The target is a universal stress protein from Alphaproteobacteria.

Target sequence: MPQSLRKYLVIADDTPECRVAAHVAARRAKHSDKGRVVLLAVIEPTNFHHWLGVNDEISRDERKRREALLEELTEIVATEIEPPAECLVREGEVRGEIRRLINEDPEVKVLVLGASTGRKGPGPLISALARSNFAFADRHIPVLVVPGDLTPELIHQLA

Starting minibinder sequence: DKKDKIYDFIGKLKGIVKDKENGLIHYIFHIYPTEDGIEVEIRTSNGEIIRARADKKNSEKLIKLVLELLFR

Predicted starting complex, target first:
Amino acid sequence: MPQSLRKYLVIADDTPECRVAAHVAARRAKHSDKGRVVLLAVIEPTNFHHWLGVNDEISRDERKRREALLEELTEIVATEIEPPAECLVREGEVRGEIRRLINEDPEVKVLVLGASTGRKGPGPLISALARSNFAFADRHIPVLVVPGDLTPELIHQLA
Amino acid sequence: DKKDKIYDFIGKLKGIVKDKENGLIHYIFHIYPTEDGIEVEIRTSNGEIIRARADKKNSEKLIKLVLELLFR
């Protein structure tokens, strides 16, 4: 009987807390039967992109930066599990793309979010949790919130 | 009693905040859906696990409480 994967979804950005989230996701996937990590990078449109339609050089630079970020996060995931992370680059509004992915892929079972520990607050996705009654999608899934100041030793202890 | 359980949960969260500020403890935060709302769970580096539940009406308040105390 085929068994579905258990995918831990991480929203990729270039922050310390995102790197912690990717590491925690990999740890949780390691301890799960058929655990995997999905890394979603979202390129949000700017007024420039909408106004001109497409500037091919800028769009290529944005995608290249996301691909480099995903490669770095994939290396973090590989320290914990052998199956490589599934990497996605999408264009759109971040919360909308999270909703779309969770709704489209029933194997996505947990959303893992890193929280900034600085004075600017925990971050926009974390703040949105409370306002949306933690529902990013029609299908409610568990959300794991990890503080961005966890060391690898603490990640191994907590995750 | 629901009020006693929430006050106990808040007291434990405030203790965790103090221990975090003193460098003694770290934590992670889970939000699980339930049939009629949510359950929140805090796991600490010293092995403590604390939980609270809220129905759909009170889920936002519970999530805000945890975020404001632990992730401020």

All structures and binding outcomes here come from computation, and none has been measured.

## Design 1: H26I, S45N, S59V

What do the binder's loop replacements H26I and S45N do alongside S59V in its second helix? The design ranks far worse, so the starting sequence stays the parent. H26 lies against target L150 and L154, whereas isoleucine reaches only L150. N45 loses the backbone hydrogen bond to target Q157, while V59 still meets N133. Binder K20 also loses its salt bridge to target D149. Any of these losses may contribute.

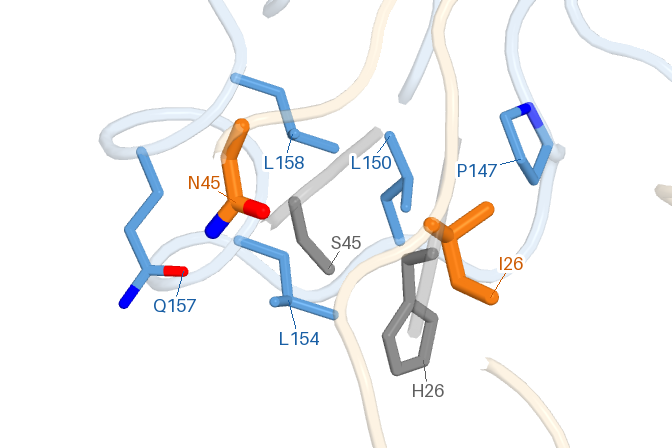
H26I and S45N near target L150, L154 and Q157, with old side chains gray, new ones orange and target residues blue. The close-ups each come from a single predicted structure, whose polar contacts are dashed; the text goes by what most predictions agree on, which may be fewer bonds.

## Design 2: K20Y

How does K20Y fare in the binder's first helix? It is predicted to stabilize the complex and becomes the parent. Lysine's salt bridge to target D149 gives way to a hydrogen bond plus packing against the same residue. Tyrosine's combination of hydroxyl and broad ring may be worth more here than a flexible charge.

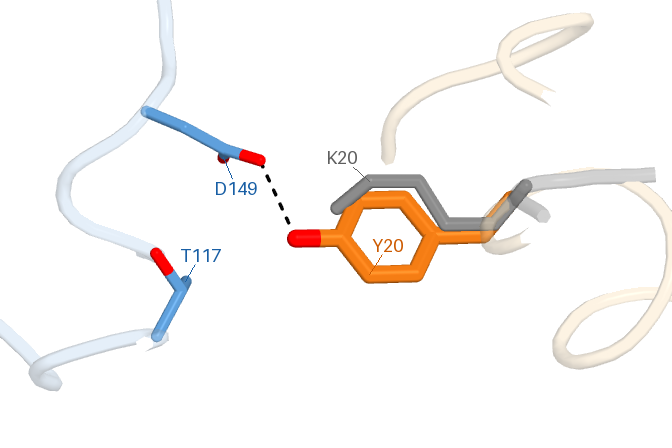
K20Y beside target T117 and D149.

## Design 3: I28A, I31Q, E60Q

What follows from I28A and I31Q in the first strand, with E60Q in the second helix? A large destabilization is predicted, and the parent stays. Alanine hardly reaches target L144 and L158, which isoleucine covers. Q31 keeps the backbone hydrogen bond to target V143 but sets a polar group against F134. Q60 gains hydrogen bonds to target R131 and N133, which apparently cannot offset the changes along the strand.

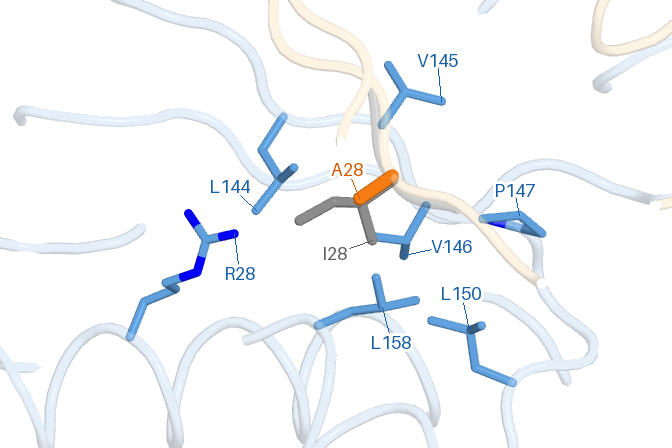
I28A among target L144, V146 and L158.

## Design 4: F29Q, I31V, I38H

How does the binder take three strand replacements, F29Q, I31V and I38H? It ranks far worse, and they are dropped. The backbone bonds to target V145 and V143 survive, and H38 adds a hydrogen bond to the backbone of N133. Setting polar glutamine against V145 in place of a ring may be costly, but the contacts alone do not explain the drop.

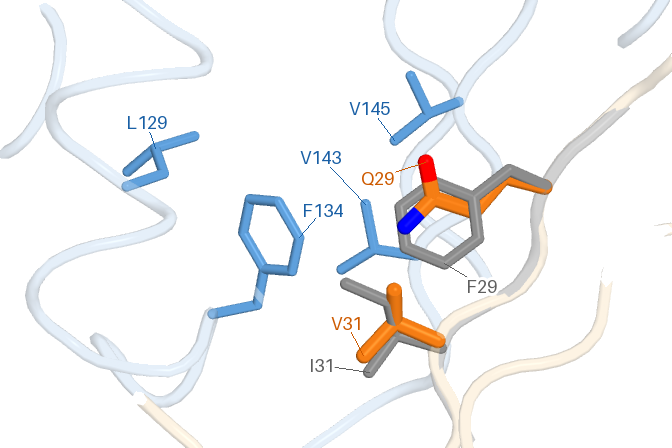
F29Q and I31V near target F134, V143 and V145.

## Design 5: F29L, H30T, R43I

What about F29L and H30T in the first strand, with R43I in the second? This design ranks better and is the new parent. L29 preserves both packing and backbone bonding with target V145. T30 still rests on target L144, though histidine's hydrogen bond to target R28 is gone. I43 settles against target L158, which arginine only grazes. Branched residues such as threonine and isoleucine generally suit strands, but no single replacement can take the credit.

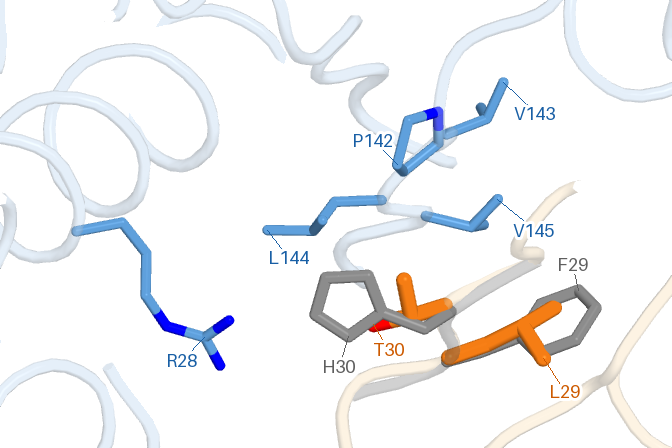
F29L and H30T beside target R28, L144 and V145.

## Design 6: Y27L, I43G, F71Q

What happens with Y27L and I43G in the strands and F71Q near the binder's end? The trio is predicted to destabilize the complex and is discarded. L27 and G43 largely lose hold of target P147 and L158, respectively. Glutamine leaves the nonpolar patch of target A115, P122 and V145 that F71 covers, and Y20 loses its bond to target D149. Reduced packing is a plausible cause.

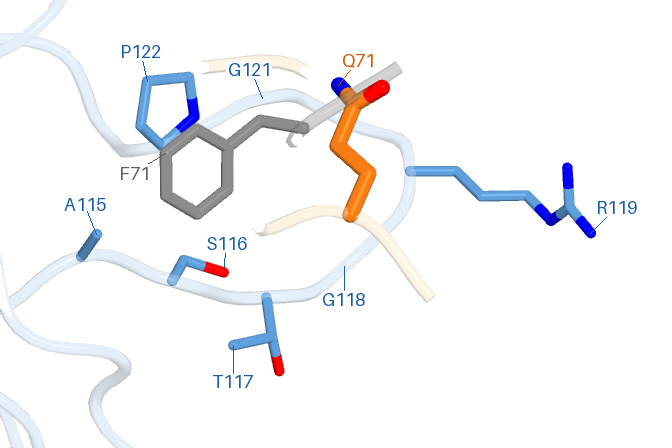
F71Q near target A115, T117 and P122.

## Design 7: L29R, I43A, L67I

Where do the strand replacements L29R and I43A lead, with L67I in the second helix? The result ranks worse, leaving the parent in place. R29 keeps leucine's contacts with target V145 but brings a charge to a nonpolar surface. A43 scarcely reaches target L158, and residue 67 shifts from target I126 to A130 and F134. Their separate effects are unresolved.

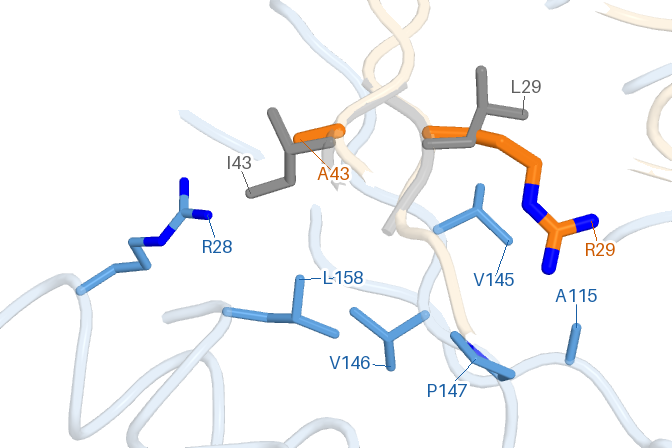
L29R and I43A near target V145 and L158.

## Design 8: E21R, Y27F, I43L

Do E21R in the first helix and Y27F and I43L in the strands change the ranking? It stays about level, and the parent is kept. Residue 21 has no lasting target contact with either charge. F27 and L43 take over the packing on target P147 and L158, as expected of similar side chains.

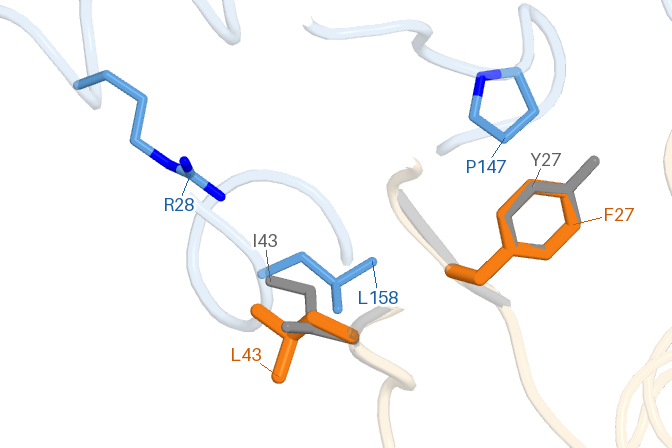
Y27F and I43L beside target P147 and L158.

## Design 9: P33M, S45N, F71I

What comes of P33M in the first strand, with S45N and F71I in loops? The design ranks worse and is set aside. P33 nestles against target F134, H140, I141 and P142, while methionine keeps only the first two. I71 loses target V145. N45 gains a hydrogen bond to target Q157, but this seems too little to repay the lost packing.

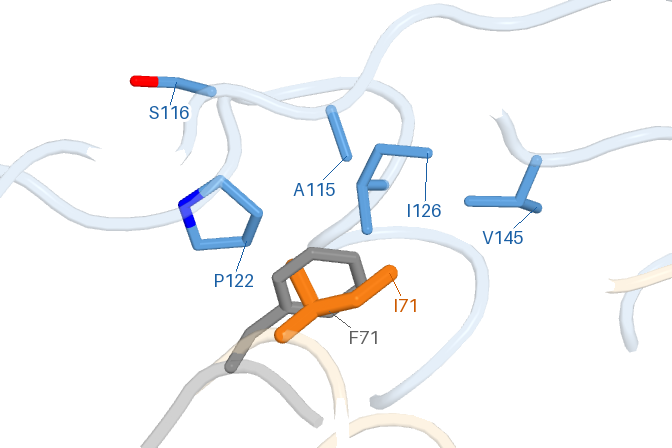
F71I near target A115, P122 and V145.

## Design 10: E60Q

What does E60Q do alone in the second helix? Predicted stability is essentially unchanged, so the parent stands. The residue moves from target A130 to R131 and N133, suggesting that its negative charge is dispensable. This also points toward the strand replacements as the problem in design 3.

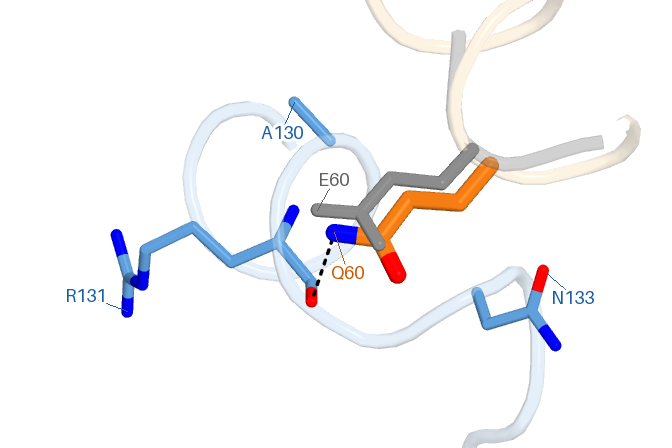
E60Q beside target A130, R131 and N133.

## Design 11: Y27F, E60Q, I63L

And if E60Q is joined by Y27F and its helix neighbor I63L? The design ranks about the same and is not adopted. F27 still covers target P147, and L63 keeps L129 and F134 while releasing A130. Q60 forms hydrogen bonds with target A130, R131 and N133 to no net benefit, perhaps because they merely replace bonds to water.

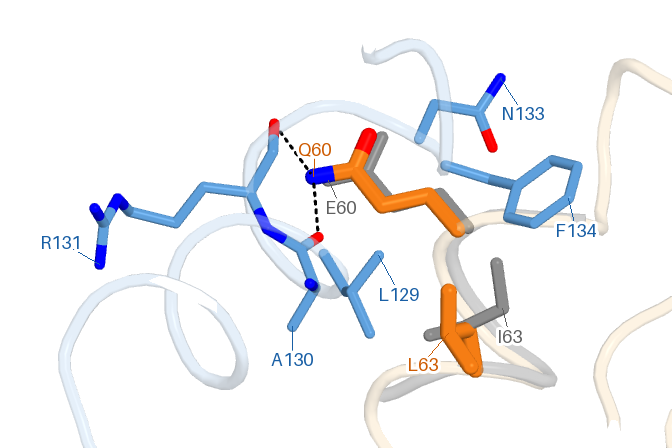
E60Q and I63L near target L129, A130, R131, N133 and F134.

## Design 12: T44L, I63L, R72N

How does I63L fare with T44L in the second strand and R72N at the binder's tip? The ranking hardly moves, and the parent remains. Residue 44 only brushes target L158 in either form, and residue 72 makes no stable contact. Leucine again covers target L129 and F134, so it seems an adequate substitute for I63.

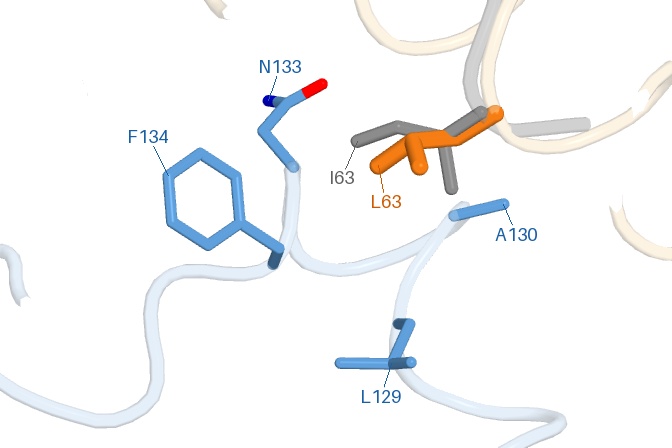
I63L beside target L129, A130 and F134.

## Design 13: I31E

What is the effect of I31E in the first strand? It is predicted to destabilize the complex and is not kept. Glutamate retains the backbone bond to target V143 and gains a hydrogen bond to H140, but no longer packs on F134. Binder P33 and I38 lose F134 too. The charge probably disrupts a nonpolar cluster that one hydrogen bond cannot replace.

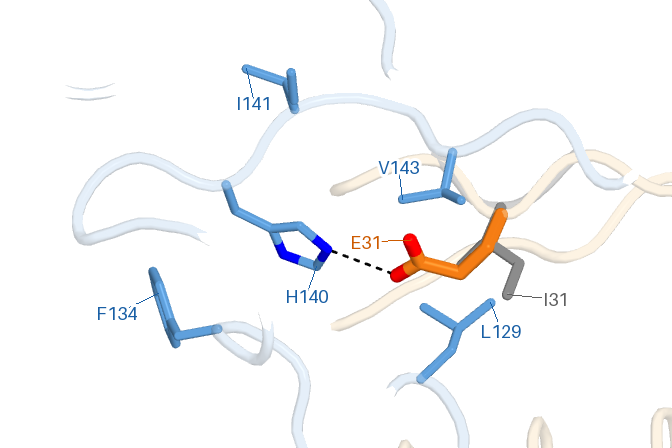
I31E among target F134, H140 and V143.

## Design 14: K64Q

Does K64Q matter in the second helix? The design ranks level with the parent, which stays. Lysine leans on target A130 and glutamine only skims it, so neither that contact nor the charge appears important.

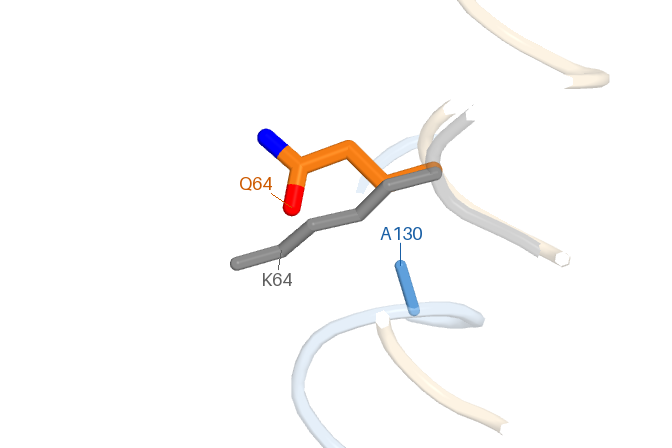
K64Q beside target A130.

## Design 15: Y27F

What does the strand replacement Y27F do by itself? No real change in stability is predicted, and the parent keeps Y27. Both rings rest on target P147. Aromatic faces pair well with proline, and the hydroxyl seems unnecessary here.

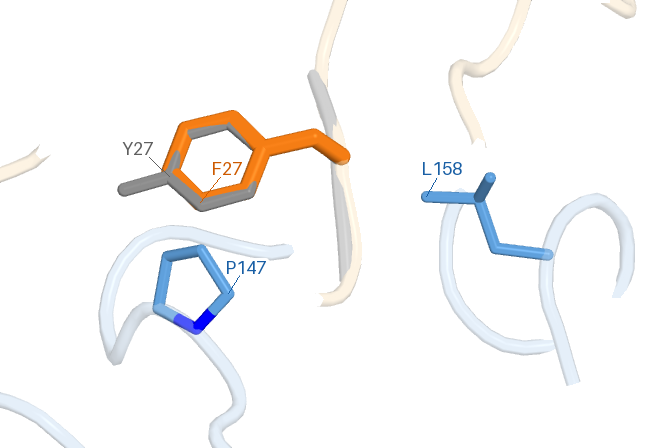
Y27F near target P147 and L158.

## Design 16: E35D

How does the loop replacement E35D compare? It ranks about the same and is not carried forward. Neither acid makes a persistent contact with the target, so shortening the side chain has little to disturb.

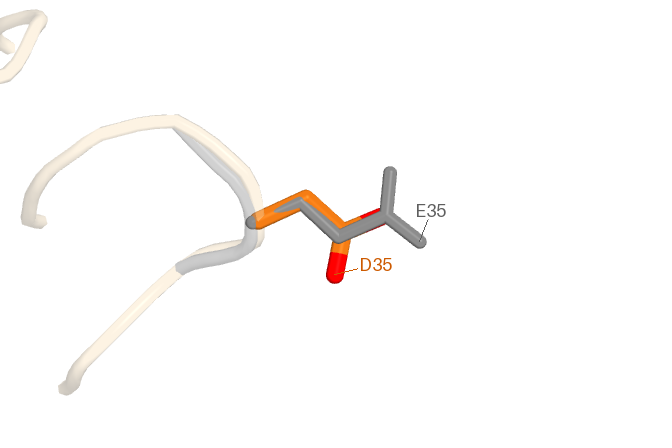
E35D, with no target residue close enough to be drawn.

## Design 17: Y20Q, I63G, K64R

What results from Y20Q in the first helix, with I63G and K64R in the second? Together they rank worse, and the parent holds. Q20 loses tyrosine's hydrogen bond and packing with target D149. G63 gives up target L129, A130 and F134, and glycine also tends to weaken helices. R64 leaves A130, although design 14 suggests that this loss matters least.

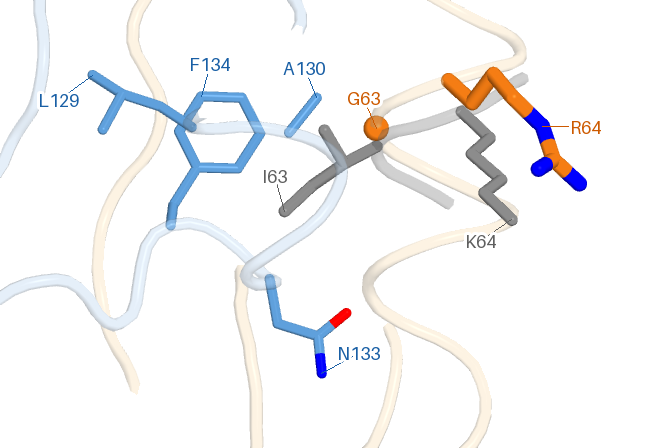
I63G and K64R near target L129, A130 and F134.

## Design 18: I43K

What does I43K bring to the second strand? Predicted stability is about unchanged, and I43 is retained. Lysine makes only glancing contact with target Q157 and L158. Packing on L158 from this position therefore looks optional, which cautions against crediting it for design 5 or blaming its loss for designs 6 and 7.

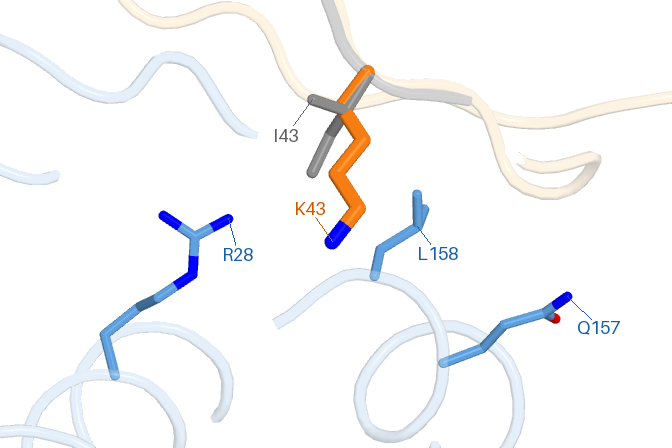
I43K near target R28, Q157 and L158.

## Design 19: Y20F, Y32F, L67K

How do the helix replacements Y20F and L67K fare with Y32F in the first strand? They are predicted to destabilize the complex greatly and are dropped. Lacking a hydroxyl, F20 loses target D149. K67 trades packing on target I126 for contact with A130, including a hydrogen bond to its backbone. F32 adds target H140 and I141 to its P142 contact, while binder P33 loses I141 and P142. The helix replacements are plausible causes, but neither is isolated.

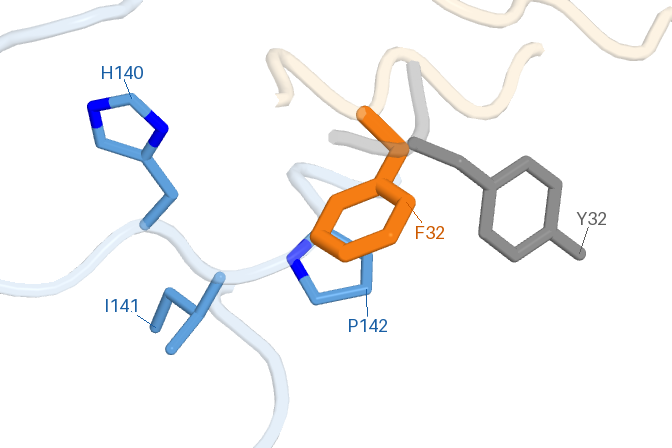
Y32F beside target H140, I141 and P142.

## What the target wants

The best design overall is design 5, which carries K20Y, F29L, H30T and R43I.

Final sequence: DKKDKIYDFIGKLKGIVKDYENGLIHYILTIYPTEDGIEVEIITSNGEIIRARADKKNSEKLIKLVLELLFR

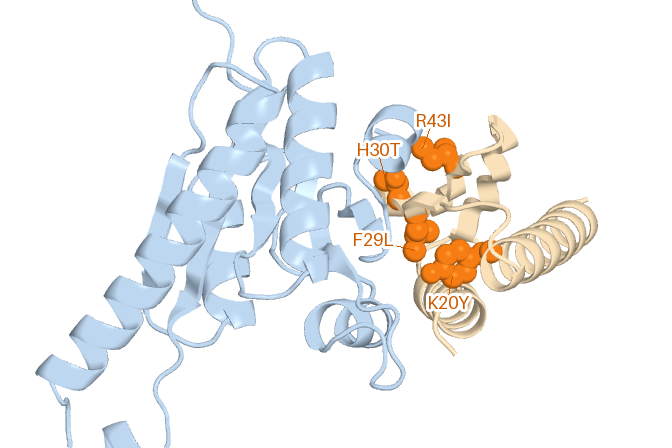
The final complex, with the target pale blue, the binder pale orange and side chains that differ from the start as orange spheres.

The predictions favor a binder strand whose residues 29 and 31 bond through their backbones to target V145 and V143, surrounded by nonpolar packing. Single replacements give the clearest evidence: tyrosine is preferred to lysine at binder position 20, facing target D149, and isoleucine to glutamate at 31, facing F134.

Combined replacements suggest, less firmly, keeping the binder's H26 against target L150 and L154, an aromatic ring at 27 on P147, a sizable aliphatic residue at 28 near L158, and leucine at 29 on V145. They also favor P33 beside target H140 to P142, isoleucine or leucine at 63 on L129 and F134, L67 on I126, and F71 over A115, P122 and V145.

Binder positions 21, 35, 43, 44, 60, 64 and 72 appear tolerant of some change. The predictions discourage shrinking the main nonpolar side chains, putting polar or charged groups at 29, 31, 67 or 71, and giving up packing for an extra hydrogen bond.